# Substitutions in a minibinder against a bacterial dehydratase

The target is a bacterial 3-hydroxyacyl-ACP dehydratase.

Target sequence: MRLTNGLFIIESIQDTEGGFEAVLRTNPEHPIYKAHFPGSPITPGVCIIQAAGELLEKILNRKLYLKTVKNVKFLSVIIPEEGKKIRYSFSNIAEDENGVKTQVVVSDDSTVYAKISLIFSNERL

Starting binder sequence: DILKELKKLFKKYSKIIEKSTKNKVKSKKEKRKDKKGKEYYVEPFYVYIGGKKIYLYFFLPIQ

Predicted starting complex, target first:
């Protein structure tokens, strides 16, 4: 199940001094929110992780396979709202012949939603 | 069925998280109230990372 341009709508991806920043708009109409959770739409943490991987694939223009969640903190719940925007900030990107690792902060101007440290493989696992 | 697809996604990432942290993903049934005060049950999932309980923000509704 692909989440970018569905659960989250990509508005921009820009280079930054330390990496990349993606701005996404939440989609309260996404079918996931009927199931998770009826009457109380809450973005699942695993969807936040998968969106980071999908964004990194787009940024680096190559297929990646999540190997390791080195650390994850879900600091605040992402409740979808019409017009609501969130940022995925990628930093400390380190690539080698086997894959790529990065740190990801998901936030908006007032709230930090998640801090994630991920390691991806270039090869299917 | 969207719930089935979401459960598959959760299972995939839970395995990776368990392997990465060497801790099991756990759940615990909780009682909550809606805006009208009606009680319902959910089953949130979490994992310990570095001795700290980390909620994964995945909930199963309990009928």
């Amino acid at each position: 199940m692909r989440l970018t341009n569905g659960l989250f709508i990509i508005e921009s991806i820009q280079d930054t001094e330390g990496g990349f920043e993606a701005v996404l708009r939440t989609n309260p109409e996404h079918p996931i929110y009927k199931a998770h959770f009826p009457g109380s739409p809450i973005t699942p943490g695993v969807c936040i992780i998968q969106a980071a991987g999908e964004l990194l694939e787009k940024i680096l223009n190559r297929k990646l396979y999540l190997k390791t969640v080195k650390n994850v903190k879900f600091l605040s719940v992402i409740i979808p709202e019409e017009g609501k925007k969130i940022r995925y900030s990628f930093s400390n990107i380190a690539e080698d012949e086997n894959g790529v690792k990065t740190q990801v902060v998901v936030s908006d101007d007032s709230t930090v939603y998640a801090k994630i440290s991920l390691i991806f493989s270039n090869e299917r696992l | 069925d969207i719930l089935k697809e979401l459960k598959k996604l959760f299972k995939k990432y839970s395995k990776i998280i368990e392997k990465s942290t060497k801790n099991k993903v756990k759940s615990k049934k909780e009682k909550r109230k809606d805006k009208k005060g009606k009680e319902y049950y959910v089953e949130p999932f979490y994992v310990y990372i570095g001795g700290k309980k980390i909620y994964l923000y995945f909930f199963l509704p309990i009928q």

All structures and binding effects described here are inferred by computation rather than observed experimentally.

## Variant 1

Ile16, on the binder's helix, lies against Leu66 and Thr68 of a target strand. If Ile16 to Phe is introduced, binding is predicted to be severely impaired. The ring also reaches target Lys67 and Val69, but binder Ser20 stops packing against Val69. The larger side chain may unseat this part of the helix.

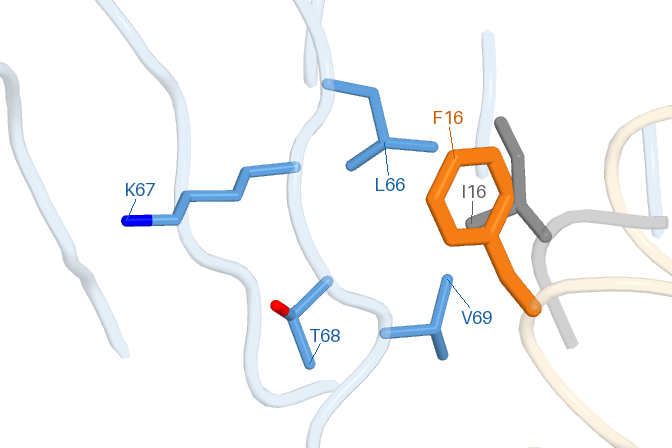
Ile16 to Phe beside target Leu66, Lys67, Thr68 and Val69, with the old side chain gray, the new one orange and target residues blue. Only one of the repeated predictions is pictured each time, with dashes for its possible hydrogen bonds; the text counts only contacts that most of the models share.

## Variant 2

Ile2, at the start of the binder's helix, rests on target Pro31 and Ile32. For Ile2 to Val, predicted binding is steady. Valine keeps both partners, so the extra carbon of isoleucine seems dispensable. The starting sequence remains the working design.

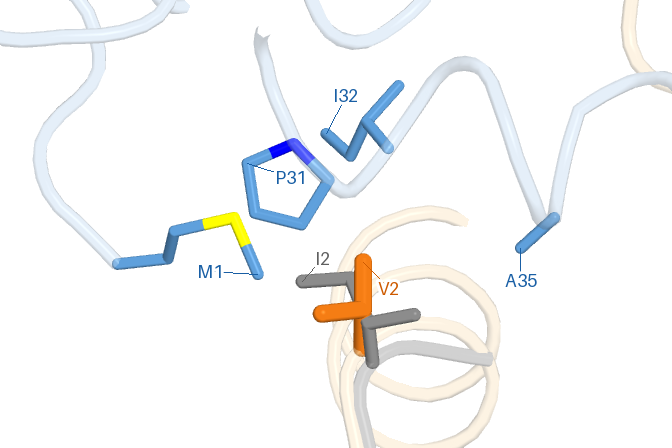
Ile2 to Val near target Met1, Pro31, Ile32 and Ala35.

## Variant 3

This variant combines Glu5 to Asp, Ile16 to Arg, Phe59 to Leu and Leu60 to Tyr. Glu5 contacts target Met1, and Ile16 contacts Leu66 and Thr68. In the binder's third strand, Phe59 meets target His36 and Ile42, with a backbone hydrogen bond to His36, while Leu60 grazes Phe37.

With these substitutions, predicted affinity falls sharply. Asp5 and Leu59 hold no stable contacts, which may outweigh the new hydrogen bonds from Arg16 to the backbone of target Leu66 and Lys67. No substitution can be blamed individually.

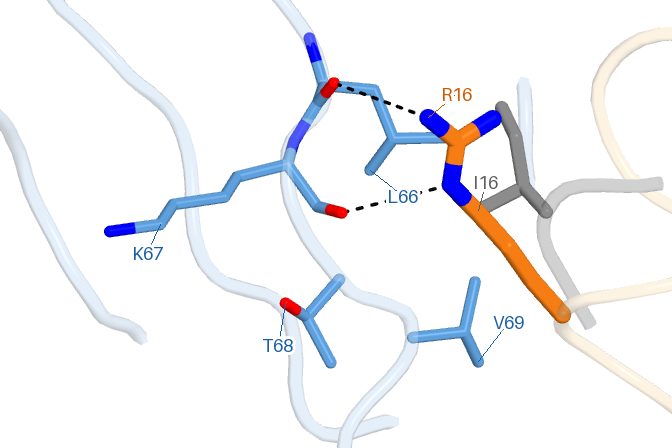
Ile16 to Arg beside target Leu66, Lys67, Thr68 and Val69.

## Variant 4

The substitutions are Leu9 to Phe, Tyr40 to Asp, Phe58 to Arg and Leu60 to Gln. Leu9 sits against target Val46 and Gln50, Tyr40 against Phe37 and Phe58 against His36, and Leu60 skims Phe37. The combination appears highly detrimental to predicted binding. No reliable complex emerges, leaving no contacts to interpret, although placing charges where aromatic rings packed is plausibly costly.

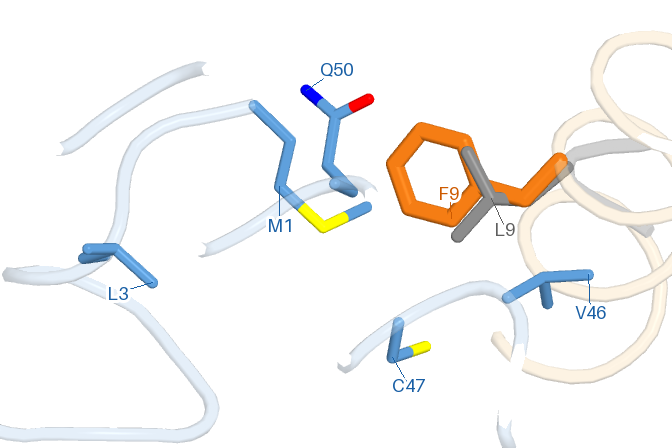
Leu9 to Phe near target Leu3, Val46, Cys47 and Gln50.

## Variant 5

Pro61, just beyond the binder's third strand, touches target Phe37. If Pro61 to Val is introduced, the predicted result is improved binding. Valine keeps that contact, and binder Phe59 now also meets Phe37. Valine favors extended backbones and may let the strand end settle against this target loop. This becomes the working design.

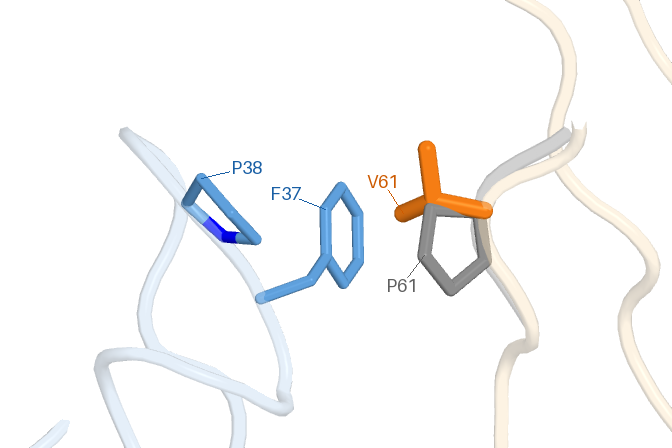
Pro61 to Val beside target Phe37 and Pro38.

## Variant 6

Ile54, in the binder's third strand, only brushes target Val72 and Phe74. For Ile54 to Gln, predicted binding is lower. Glutamine nevertheless lies against Val72, Lys73 and Phe74 and hydrogen-bonds to the Phe74 backbone, so the contacts do not explain the decline.

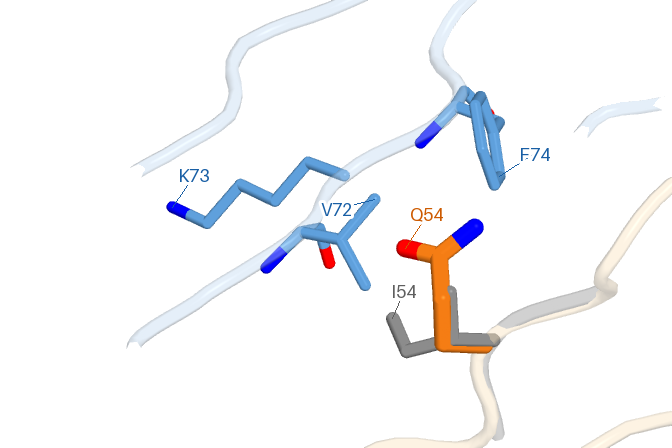
Ile54 to Gln beside target Val72, Lys73 and Phe74.

## Variant 7

Phe10, on the binder's helix, covers target Val46. With Phe10 to Leu, predicted affinity drops steeply. Leucine scarcely reaches Val46, binder Leu9 loses that partner too, and binder Leu6 shifts from target His36 and Pro44 to Met1. The ring's bulk probably helps position the helix.

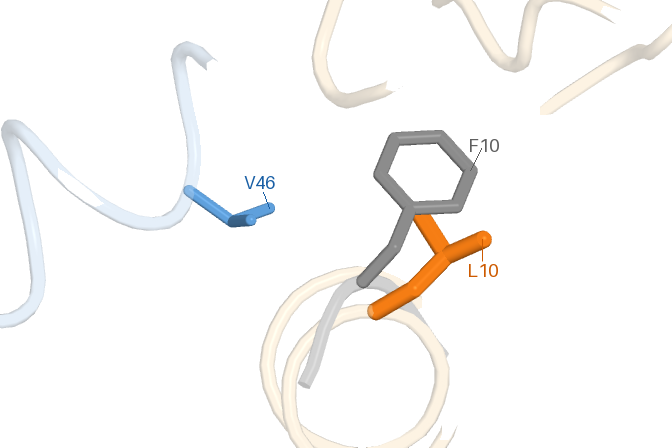
Phe10 to Leu beside target Val46.

## Variant 8

Phe10 to Leu is combined with Tyr41 to Glu and Ile54 to Gln. Phe10 covers target Val46, Tyr41 in the binder's second strand has no lasting target contact, and Ile54 brushes Val72 and Phe74. The set appears strongly detrimental to modelled binding. Gln54 bonds to the target Phe74 backbone, but Leu10 again hardly reaches Val46, and binder Tyr57 loses its backbone bonds. Leu10, damaging alone, is a likely contributor.

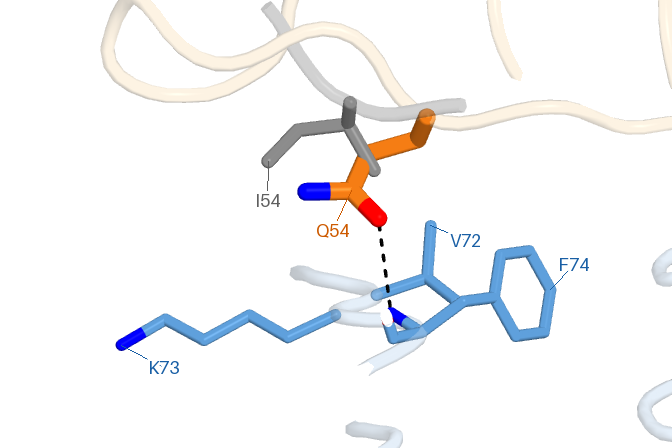
Ile54 to Gln near target Val72, Lys73 and Phe74.

## Variant 9

Binder Ile54, in marginal contact with target Val72 and Phe74, is changed to Leu. If this substitution is introduced, a large impairment of binding is expected. Leucine packs against Val72, which does not account for the loss. Both replacements tested alone here remove beta branching, which may support the binder's strand.

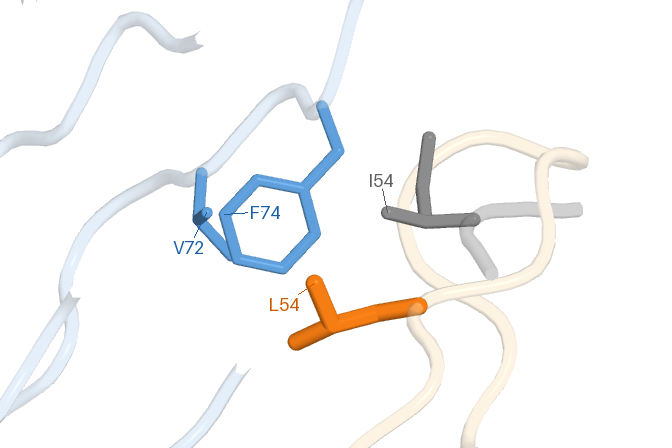
Ile54 to Leu beside target Val72 and Phe74.

## Variant 10

The substitutions are Lys35 to Ser, Ile49 to Glu, Tyr55 to Leu and Tyr57 to Leu. Lys35 grazes target Gly39, Ile49 grazes Asn71 and Val72, and Tyr55 grazes Phe74. Tyr57 lies against target Phe74 and Val77 and makes backbone hydrogen bonds to His36 and Gly45.

For this set, predicted binding is much lower. Leu57 loses those interactions and only skims target Pro44 and Val46, while Glu49 loses touch with the target. Weaker anchoring of the binder's strands is possible, but the individual effects are unresolved.

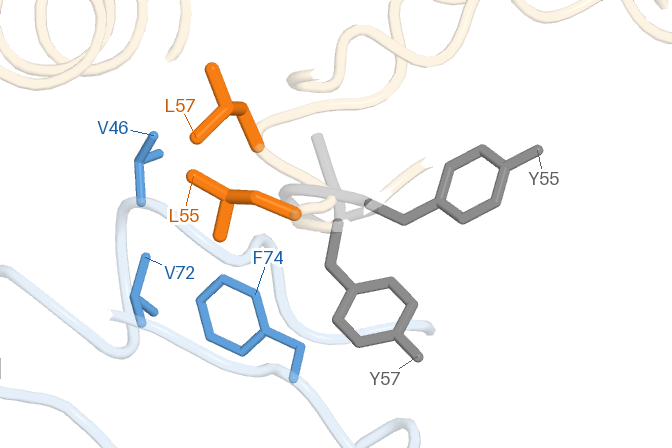
Tyr57 to Leu and Tyr55 to Leu near target Val46, Val72 and Phe74, with the old binder overlaid on the new pose.

## Variant 11

This variant combines Tyr41 to Glu, Lys52 to Glu, Ile54 to Gln and Tyr57 to Ala. Tyr41 and Lys52 have no persistent target contacts, Ile54 brushes target Val72 and Phe74, and Tyr57 engages His36, Gly45, Phe74 and Val77. With these substitutions, predicted affinity rises, giving a new working design.

Ala57 retains little contact, but binder Leu56 gains a backbone hydrogen bond to target Val46, and Phe58 takes over the bond to His36 from Phe59. Gln54 bonds to the target Phe74 backbone, and Glu52 approaches the oppositely charged Lys73. The strand may seat better in this arrangement, although Phe10 loses its packing against target Val46. Since Gln54 alone was unfavorable, the gain seems to depend on its companions.

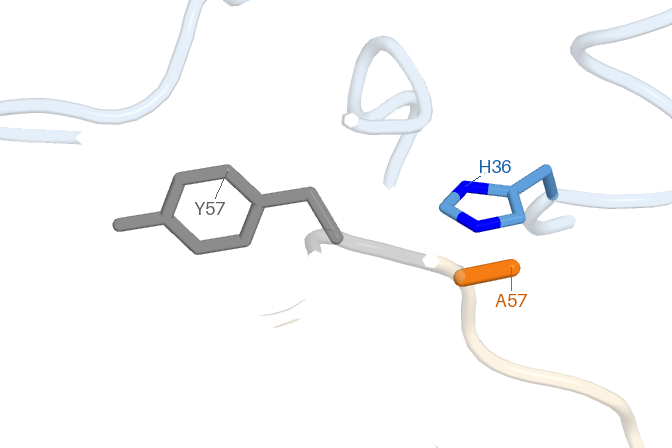
Tyr57 to Ala near target His36, with the old binder overlaid on the new pose.

## Variant 12

The substitutions are Ile2 to Ala, Val42 to Tyr and Leu56 to Gln. Ile2 rests on target Pro31 and Ile32, Val42 meets Phe37, and Leu56 pairs with the backbone of Gly45 and Val46. Together they appear very harmful to predicted binding. Ala2 and Tyr42 keep their partners, but Gln56 loses the Gly45 bond. A loosened strand could contribute, though no substitution is isolated.

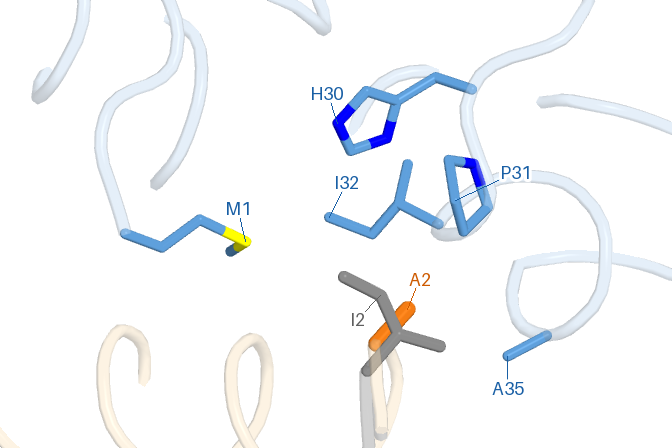
Ile2 to Ala near target His30, Pro31, Ile32 and Ala35.

## Variant 13

This variant carries Glu5 to Gly, Lys12 to Glu, Ala57 to Gly and Phe58 to Met. Glu5 contacts target Met1, Lys12 grazes Gln50, Ala57 grazes His36, and Phe58 bonds to His36 and lies against it and Phe37. If these are introduced, the prediction is impaired binding. Met58 preserves the interactions of phenylalanine, whereas Gly5 and Glu12 lose contact to varying degrees. The flexible glycines might also destabilize helix and strand.

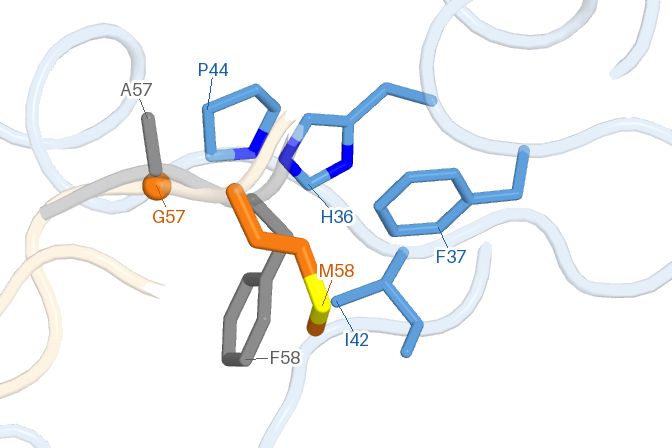
Phe58 to Met and Ala57 to Gly near target His36, Phe37, Ile42 and Pro44.

## Variant 14

The binder's helix receives Leu6 to Glu, Ile16 to Glu and Thr21 to Asn. Leu6 lies among target Ile32, His36 and Pro44, Ile16 meets Leu66 and Thr68, and Thr21 skims Val69. For this set, computed binding is far lower. Glu6 adds a hydrogen bond to target His36, while Glu16 loses Thr68 and binder Ser20 no longer packs against Val69. Burying carboxylates at formerly hydrophobic positions probably costs more than new bonds return.

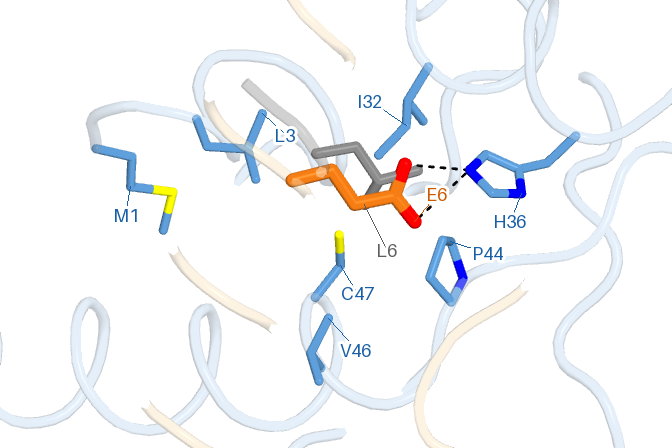
Leu6 to Glu near target Ile32, His36, Pro44 and Val46.

## Variant 15

Binder Leu60 now rests on target Phe37 and Pro38. With Leu60 to Tyr, predicted affinity stays about where it was. Tyrosine meets the same partners, suggesting that this strand end has room for a ring but gains little from one. Leucine is retained.

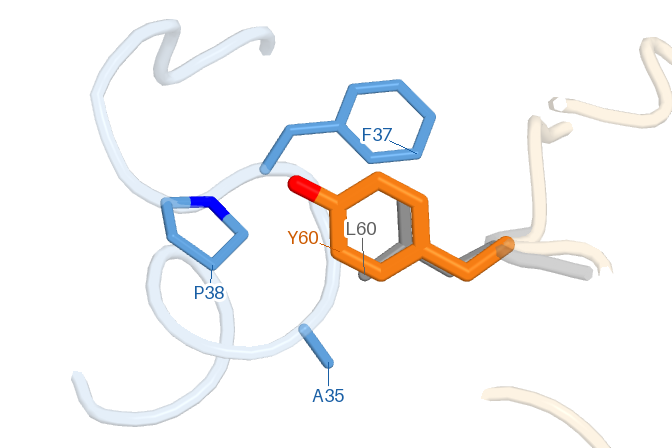
Leu60 to Tyr near target Ala35, Phe37 and Pro38.

## Variant 16

The substitutions are Leu9 to Ile, Phe58 to Met and Leu60 to Glu. Leu9 contacts target Val46, Cys47 and Gln50, Phe58 engages His36 and Phe37, and Leu60 meets Phe37 and Pro38. The combination appears beneficial to predicted binding and becomes the working design.

Ile9 exchanges target Cys47 for Leu3, Met58 keeps the interactions of phenylalanine, and Glu60 still touches Phe37. Binder Phe10 regains target Val46 and Tyr40 regains Phe37, although Tyr13 loses its hydrogen bond to Gln50. Better nonpolar packing may be responsible, but no single substitution can be credited.

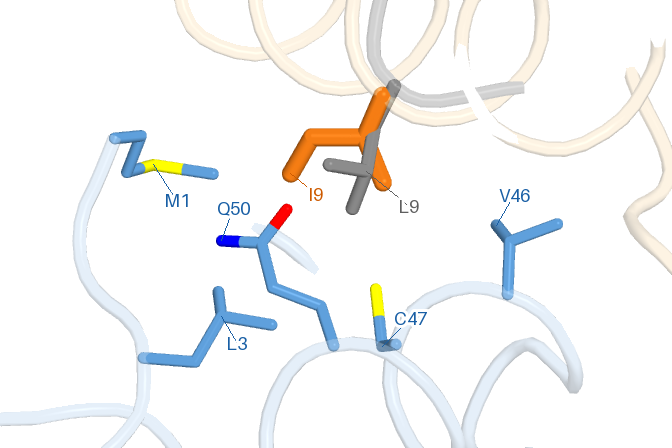
Leu9 to Ile near target Leu3, Val46, Cys47 and Gln50.

## Variant 17

Binder Glu5 touches Met1 at the target's amino terminus. If Glu5 to Asp is introduced, essentially no change in binding is predicted. Aspartate keeps the charge and the contact, so side-chain length seems to matter little here. Glutamate is retained.

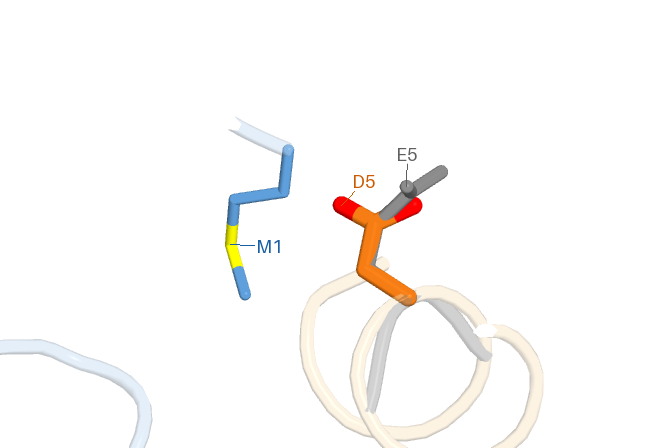
Glu5 to Asp beside target Met1.

## Variant 18

This variant combines Glu5 to Leu, Ile16 to Arg, Leu56 to Gly and Ala57 to Tyr. Glu5 touches target Met1, Ile16 meets Leu66 and Thr68, Leu56 pairs with the Gly45 and Val46 backbone, and Ala57 grazes His36. For this set, predicted binding is much lower. The complex cannot be modelled with confidence, so any reason is tentative, but positions 16 and 56 also changed in earlier unfavorable variants.

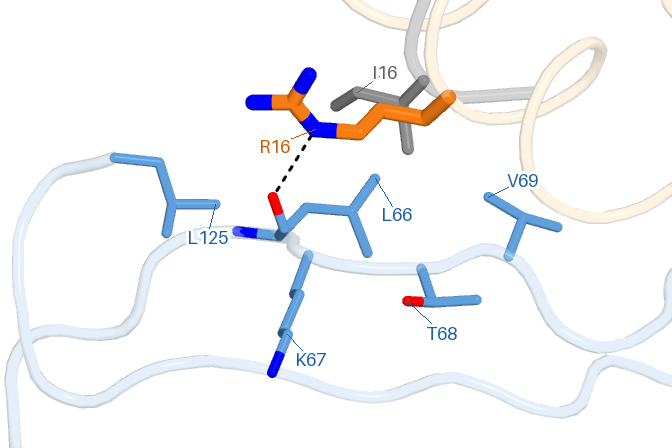
Ile16 to Arg near target Leu66, Lys67, Thr68 and Val69.

## Variant 19

The substitutions are Leu6 to Met, Ile17 to Leu, Val42 to Ile and Phe59 to Val. Leu6 contacts target His36 and Pro44, Ile17 contacts Val69, Val42 meets Phe37, and Phe59 only skims Phe37. With these changes, predicted affinity falls. Met6 trades target Pro44 for Ile32, while the others keep their partners. Binder Phe10 loses target Val46 and Ile16 loses Thr68, suggesting that even conservative changes can together shift the helix.

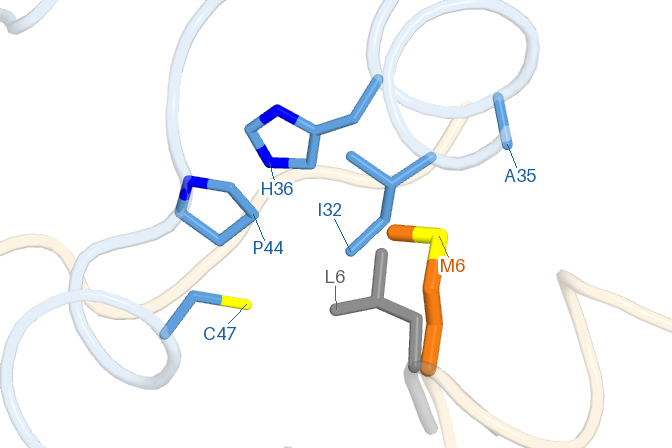
Leu6 to Met near target Ile32, Ala35, His36 and Pro44.

## Final design and preferences of the target

The best design is variant 16, which incorporates variants 5 and 11. Its interface is modelled with confidence, and it is predicted to bind far better than the starting design.

Final binder sequence: DILKELKKIFKKYSKIIEKSTKNKVKSKKEKRKDKKGKEYEVEPFYVYIGGEKQYLAMFEVIQ

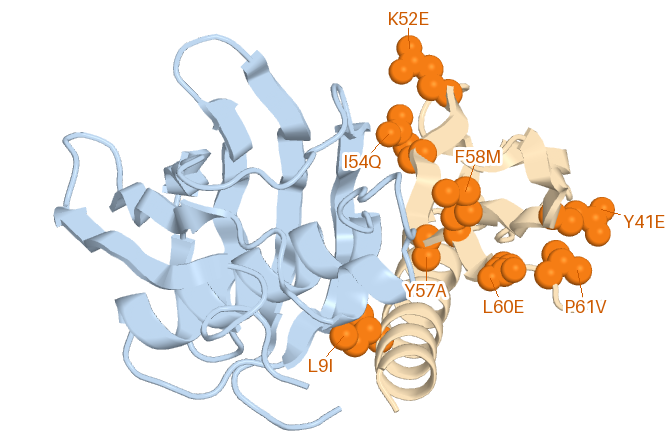
The final complex, with the target pale blue, the binder pale orange and side chains that differ from the start as orange spheres.

The predictions favor a largely hydrophobic helix face. Binder Leu6 meets target His36 and Pro44, while Ile9, Phe10 and Tyr13 gather around Val46. Ile16, Ile17 and Ser20 follow the target strand from Leu66 to Val69, with Ser20 bonding to its backbone. The clearest preferences are for Phe over Leu at position 10 and Ile over Phe at 16. Position 2 accepts Ile or Val, and position 5 either acidic residue.

On the binder's third strand, the predictions favor backbone hydrogen bonds from Leu56 to target Gly45 and Val46 and from Met58 to His36. Gln54, bonded to the target Phe74 backbone, is favored only in a combination that includes Ala57. Target Phe37 is covered by binder Tyr40, Val42, Met58 and Glu60, with position 60 tolerating varied side chains, and Val is preferred to Pro at 61.

The predictions argue against Leu at 54 and, less certainly because they appear only in combinations, against charges at 6 and 16 or Gln and Gly at 56. Added contacts or hydrogen bonds do not by themselves ensure better predicted binding.